The starting design is an antibody Fv against a HIT domain-containing protein from Gammaproteobacteria. It sits with its heavy CDR3 wedged between a target helix and the target's C-terminal loop, flanked by the other heavy loops and the light chain. All structures and changes in binding here are predictions, not measurements.

Target: MFLLDERLNNDSIIVGDFPLCRLLLKNDKNYPWFILVPRREGVTEIFNLSSEDQQQLLVEMSVFSELLKTLFKADKMNIGALGNMVSQLHIHVIARVKTDVTWPQSVWDKLPAKPYANHEIEVIKEQLKSVMPTDFLFK

Starting design: VH: EVQLVESGGGLVQPGGSLRLSCAASGFSSYFRGLHWVRQAPGKGLEWVASISVSDGKTSYADSVKGRFTISADTSKNTAYLQMNSLRAEDTAVYYCARAFFWSLDYWGQGTLVTVSS VL: DIQMTQSPSSLSASVGDRVTITCRASQSIPIIVAWYQQKPGKAPKLLIYSNSYLQSGVPSRFSGSRSGTDFTLTISSLQPEDFATYYCQQNPNGILTFGQGTKVEIK

Predicted structure:
Amino acid sequence: MFLLDERLNNDSIIVGDFPLCRLLLKNDKNYPWFILVPRREGVTEIFNLSSEDQQQLLVEMSVFSELLKTLFKADKMNIGALGNMVSQLHIHVIARVKTDVTWPQSVWDKLPAKPYANHEIEVIKEQLKSVMPTDFLFK
Amino acid sequence: EVQLVESGGGLVQPGGSLRLSCAASGFSSYFRGLHWVRQAPGKGLEWVASISVSDGKTSYADSVKGRFTISADTSKNTAYLQMNSLRAEDTAVYYCARAFFWSLDYWGQGTLVTVSS
Amino acid sequence: DIQMTQSPSSLSASVGDRVTITCRASQSIPIIVAWYQQKPGKAPKLLIYSNSYLQSGVPSRFSGSRSGTDFTLTISSLQPEDFATYYCQQNPNGILTFGQGTKVEIK
Repeated sequence: MFLLDERLNNDSIIVGDFPLCRLLLKNDKNYPWFILVPRREGVTEIFNLSSEDQQQLLVEMSVFSELLKTLFKADKMNIGALGNMVSQLHIHVIARVKTDVTWPQSVWDKLPAKPYANHEIEVIKEQLKSVMPTDFLFK
Repeated sequence: EVQLVESGGGLVQPGGSLRLSCAASGFSSYFRGLHWVRQAPGKGLEWVASISVSDGKTSYADSVKGRFTISADTSKNTAYLQMNSLRAEDTAVYYCARAFFWSLDYWGQGTLVTVSS
Repeated sequence: DIQMTQSPSSLSASVGDRVTITCRASQSIPIIVAWYQQKPGKAPKLLIYSNSYLQSGVPSRFSGSRSGTDFTLTISSLQPEDFATYYCQQNPNGILTFGQGTKVEIK
């Protein structure tokens, strides 16, 4: 039974589910910052996934990253998995622009999170609804 | 191995009804959606309808809204297309196909629907 | 209400030629295109998904690319088995739209 880690749930807005991954929006409007969480019980590392699931994860990461680059007009995408605090496998997908507050540095531990207002979350969700595929389930 | 098999096509008079079936097998946990696409003789591909298998959400092309209904029975791994008030322009081979991101990766063989007096 | 304009409607080429087929979308914001091959009497077969991703089992001579609202399918060296009709497809808002098709004939 898949259960989303409590810290990920508390720090993010649930957007929906790809076939494998749950998509979260990190509640930090300093960056368009999304998180993919493979919906598999007990998975803490990519190598814990089956070969089929690892391939599916890469496709979901790659396709979603390209969509975000276009949607948010990013100069670069940053992708990473840091599991020291939250051990559940989760992949950060972050749209970076040369004018964002920490360019060219990583986003890790640089600034306190700046929460979205509810209407800002709805704008992002509506943008995603216009472009997401049939096999993505909004939650 | 993923397979989609359509059935239920045939000859019907204008104003009549048909129900198409799409039986799915070999699907992994990634199966989330199914589409109907039709192709009139000598013509291109036209999308008809879709259903999300997990929540039942449906979408229809304007040309079929109000006349066609897509549904699914998850216990039978089967999707259906109920076609009412059929017209001559509905004559086509009807394919069912699996959603794969923004595309359709597995297609059935098609079933012919002919609407003629 | 996005339109896909596919060109050319048909072309003739020799084995070994580089073939290019283009789809143009009517809008400029984020559009994801797939490409299909269809042989007479057969169901369509997915070649390229998400603009440039090669479907499993598809020969590497096929490639897809995007420039703005122009999407291109390229066959780098045409083979006899590539005689077929090709379709582009997009899925804005869960609604699929196909191009009109391009028939590729071998000289």

Numbering is sequential along each chain. Binder residues are labelled heavy or light, and unlabelled ones are the target's. At the centre, heavy F101 rests on V59 and E60, while heavy W102 lies against V63, L67, M132 and P133. Heavy Y30 and light P30 cover opposite edges.

With heavy S54A/W102P, the predicted interface is far less stable than the starting design's. Heavy S54 only grazed L137, whereas heavy W102 filled a hydrophobic patch and hydrogen-bonded to the V131 backbone. Proline can do neither job, making it the likelier cause, but the swaps come together and the mutant has no reliable pose to inspect.

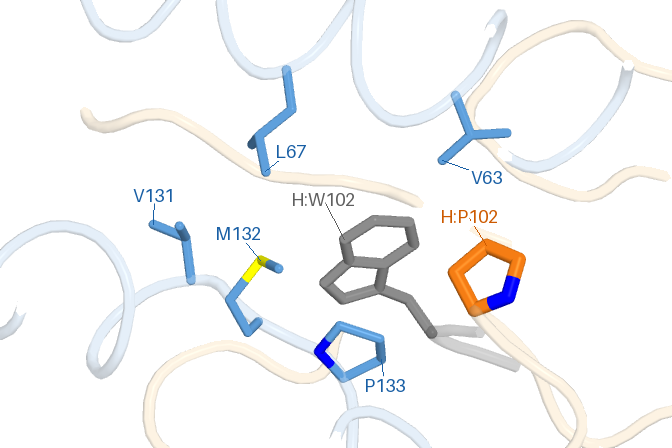
Heavy W102P laid onto the earlier pose near V63, L67 and V131 to P133, with the old side chain gray, the new one orange and the target blue. Each close-up shows one of several predicted models, with close polar atoms joined by dashes; the text goes by what most predictions agree on, which may be fewer bonds.

For light P30L, predicted affinity is maintained. Proline lay against T70, L71 and V131, and leucine keeps two of those while trading L71 for L67. Either nonpolar side chain seems to suit this edge. The starting design remains the parent, meaning the best so far, on which each mutant is built.

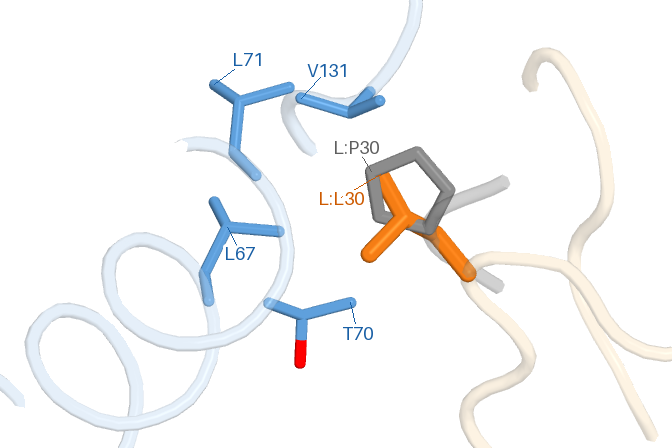
Light P30L beside L67, T70, L71 and V131.

The mutant bearing heavy Y30F/A99V is predicted to engage much less tightly than the parent. The tyrosine hydrogen-bonded to D53 and touched P19, L20, E52 and Q56, but phenylalanine holds no lasting contact. Valine meanwhile presses on T134 and D135, which alanine only brushed. The missing hydroxyl, crowding by valine, or both could be responsible.

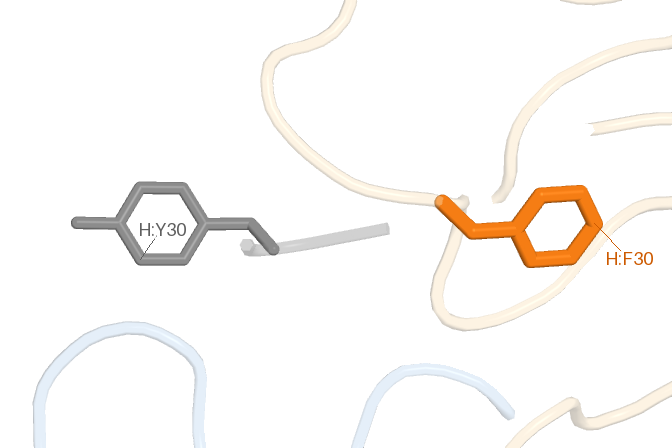
Heavy Y30F, with the old binder laid onto the new pose and no target residue close enough to draw.

Light N93L is neutral for predicted binding. Asparagine skimmed K129, S130 and V131, while leucine settles on S130 and forms a backbone-to-backbone hydrogen bond with it. The closer fit brings no evident benefit, and the parent stays.

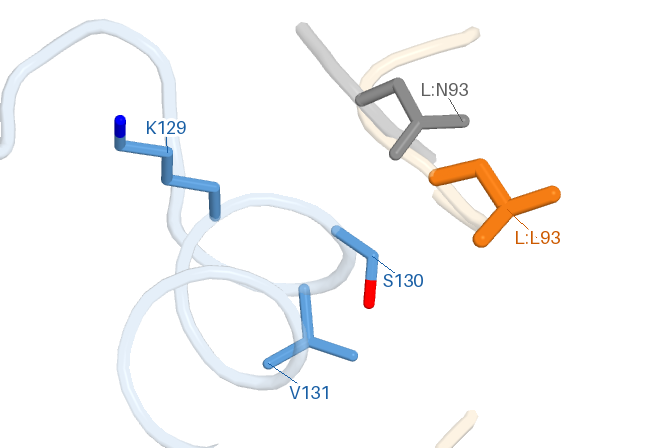
Light N93L next to K129, S130 and V131.

Heavy S29G with light P92T gives a plausibly less stable interface in the model. Glycine gives up the serine's hydrogen bond to R40, and neighbouring heavy Y30 slips off P19 and L20. Light T92 loses the proline's faint touch on S130. The larger contact losses are on the heavy side, though neither swap is tested alone.

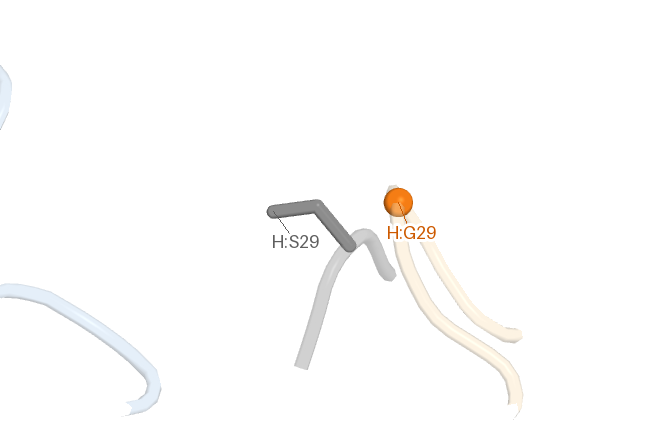
Heavy S29G, with the old binder laid onto the new pose and no target residue within drawing range.

With light N91D/P92T, predicted affinity improves, and this becomes the parent. Position 91 goes from brushing P133 and T134 to brushing only P133, and position 92 still just reaches S130. Those contacts don't explain the gain. The threonine has now appeared in both a losing and a winning pair, so its own contribution is unclear.

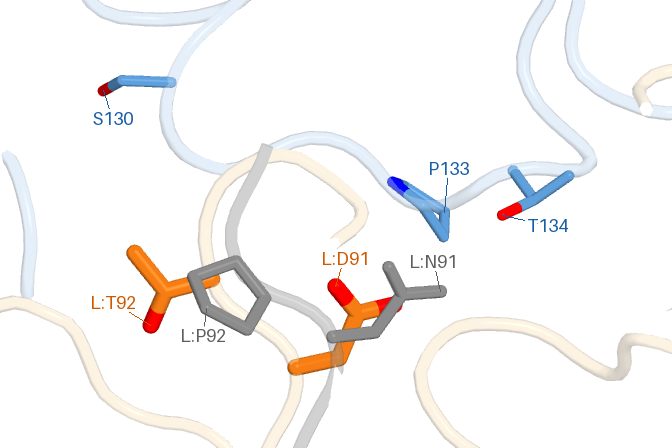
Light N91D/P92T alongside S130, P133 and T134.

The binder carrying light L96V is expected to engage more tightly than that parent, and the swap is kept. Leucine had no consistent target contact, and valine only grazes T134. Elsewhere, heavy R32 gains hydrogen bonds to the backbones of D17 and D135, and heavy F100 reaches P19, although light Y53 stops packing against S62. The smaller side chain may let the neighbouring loops seat better.

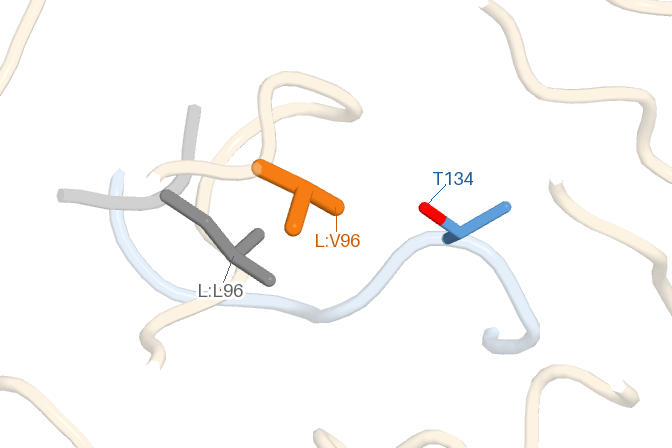
Light L96V near T134.

Heavy G33A helps predicted binding and is also carried forward. Glycine made no lasting contact, whereas the new methyl group rests against T134 and D135, and heavy F100 picks up Q56. This looks like a small gap being filled, perhaps with some stiffening of the loop.

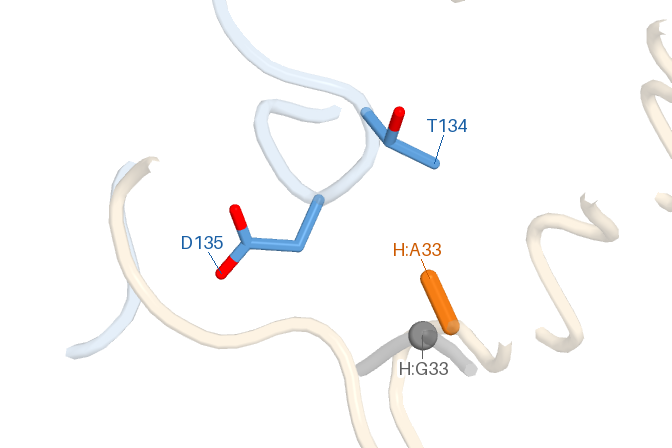
Heavy G33A facing T134 and D135.

After heavy A99G, the modelled interface is about as stable as before, so the parent keeps alanine. Both residues barely reach D135, suggesting this methyl contributes little. Light D91 also ends up near the like charge of D135, with no apparent net cost.

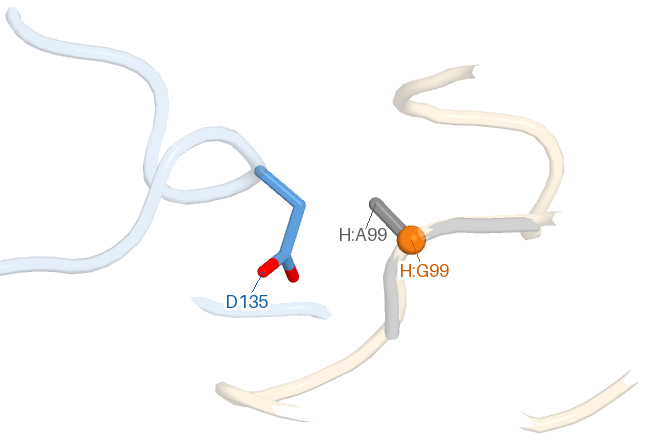
Heavy A99G beside D135.

For light Y49L, predicted affinity drops. This framework tyrosine lay on V59 in the target helix, and the shorter leucine manages only a glancing touch on V63. Heavy F100 also loses P19 and heavy W102 loses F18, despite new contacts from heavy Y30. The ring probably helps support the binder against the helix.

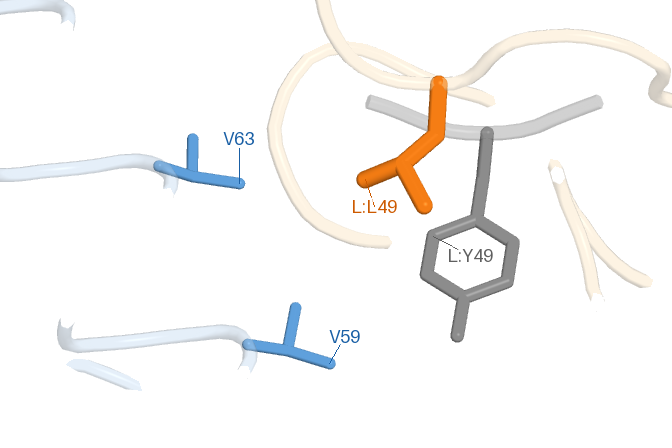
Light Y49L with V59 and V63.

The heavy S52Y mutant is predicted to hold the target less tightly than the parent. Serine just touched T134, while tyrosine lies across D135 and L137. Heavy S29 and heavy Y30 gain hydrogen bonds too, but heavy A33 comes off T134. My reading is that the bulky ring disturbs the close fit against this loop, outweighing the added contacts.

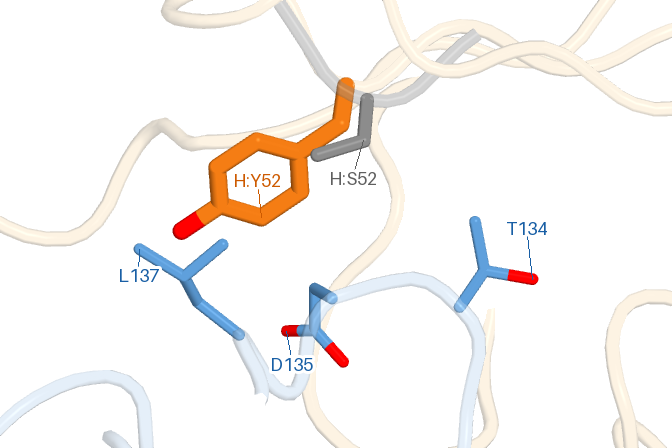
Heavy S52Y near T134, D135 and L137.

Light I29V makes no real difference to predicted binding and is not kept. Trimming one carbon removes a marginal contact with S130, while light I32 picks up L67. The position seems peripheral.

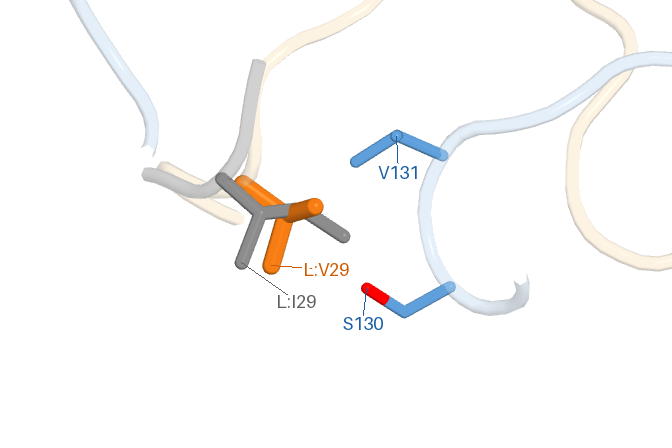
Light I29V near S130 and V131.

With heavy F101T, the computed interface is far less stable. In this parent, phenylalanine spans F18, P19, V59, E60 and V63. Threonine retains only V59 from that set, keeps the backbone hydrogen bond to D135 and adds a hydrogen bond to Q56. Heavy F100 loses P19 and Q56 as well. A small polar group apparently cannot replace a ring covering so much mostly nonpolar surface.

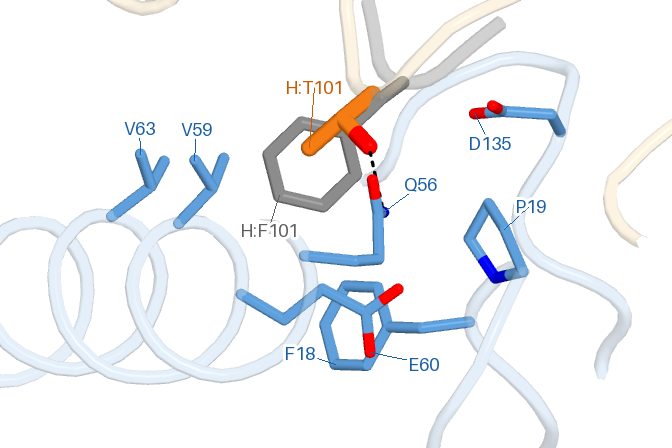
Heavy F101T among F18, P19, Q56, V59, E60, V63 and D135.

For heavy S103A, predicted affinity holds level and the parent stands. Neither residue makes sustained contact with the target, so the hydroxyl appears dispensable even right beside heavy W102.

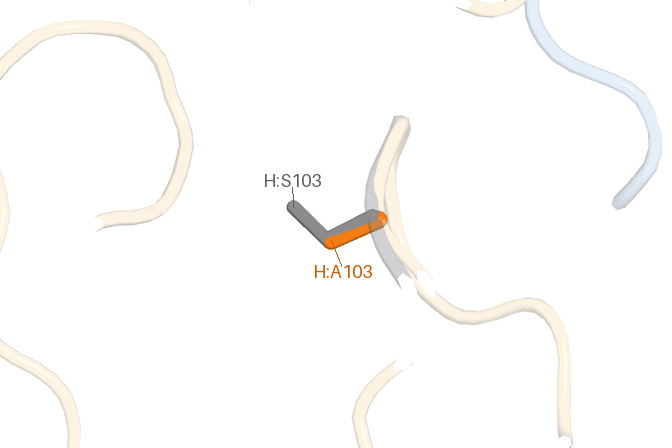
Heavy S103A, with no target residue close enough to draw.

The binder with heavy S50G is expected to engage about as tightly as the parent, which stays. The serine's slight touch on T134 disappears, while heavy H35 gains a hydrogen bond to that residue and light D91 sits close to D135. These small shifts may cancel out.

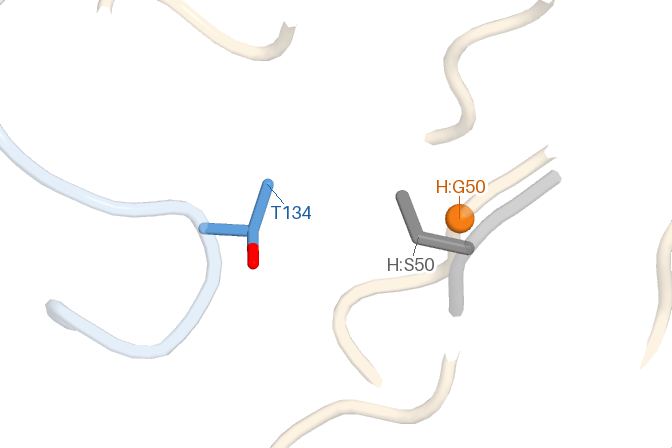
Heavy S50G near T134.

Heavy D55V badly hurts predicted binding. Aspartate rested on L137, and valine touches both L137 and D135, but the whole pose shifts. Heavy A33 loses D135 and heavy F100 loses P19 and Q56, while heavy S29 and heavy Y30 find new contacts. Valine beside a leucine sounds attractive, but the aspartate may be needed to shape its own loop, which a branched hydrophobic residue could distort.

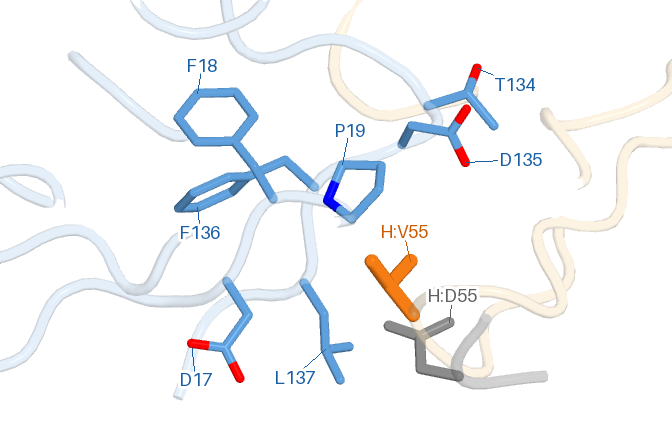
Heavy D55V, with the old binder laid onto the new pose, near D17 to P19 and T134 to L137.

The best design overall carries heavy G33A and light N91D/P92T/L96V. It is predicted to bind far better than the start, with a confidently modelled interface.

Final design: VH: EVQLVESGGGLVQPGGSLRLSCAASGFSSYFRALHWVRQAPGKGLEWVASISVSDGKTSYADSVKGRFTISADTSKNTAYLQMNSLRAEDTAVYYCARAFFWSLDYWGQGTLVTVSS VL: DIQMTQSPSSLSASVGDRVTITCRASQSIPIIVAWYQQKPGKAPKLLIYSNSYLQSGVPSRFSGSRSGTDFTLTISSLQPEDFATYYCQQDTNGIVTFGQGTKVEIK

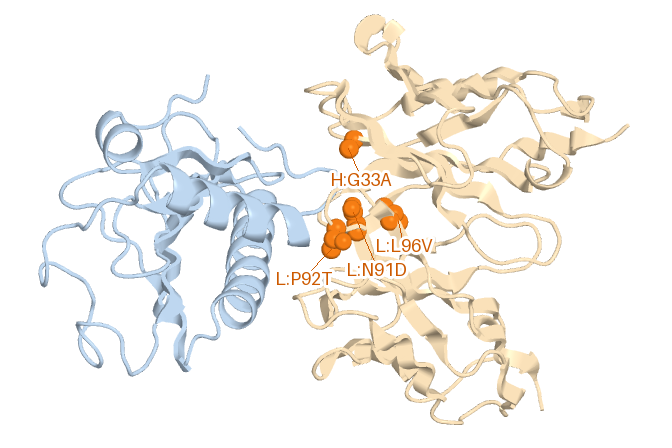
The final complex, with the target pale blue, the binder pale orange and side chains that differ from the start as orange spheres.

For this target, the predictions favor an aromatic core. Heavy F101 and heavy W102 cover the patch formed by F18, P19, V59, V63, L67, M132 and P133, supported by heavy F100 on P19 and Q56 and light Y49 on V59. The evidence for keeping a ring is most direct at heavy 101 and light 49.

Around that core, they favor compact side chains and polar partners for the C-terminal loop. Alanine suits heavy 33, and valine beats leucine at light 96. In the final model, light D91 hydrogen-bonds to T134 and heavy R32 forms a salt bridge with D135, while light R66 pairs with E66 on the helix. Light 29, 30 and 93 and heavy 50, 99 and 103 each tolerate a swap without a predicted gain.

The predictions argue against shrinking the core rings, putting a bulky residue at heavy 52, or replacing heavy D55 with valine. Added contact at one position is a poor bargain here when it unseats the rest of the interface.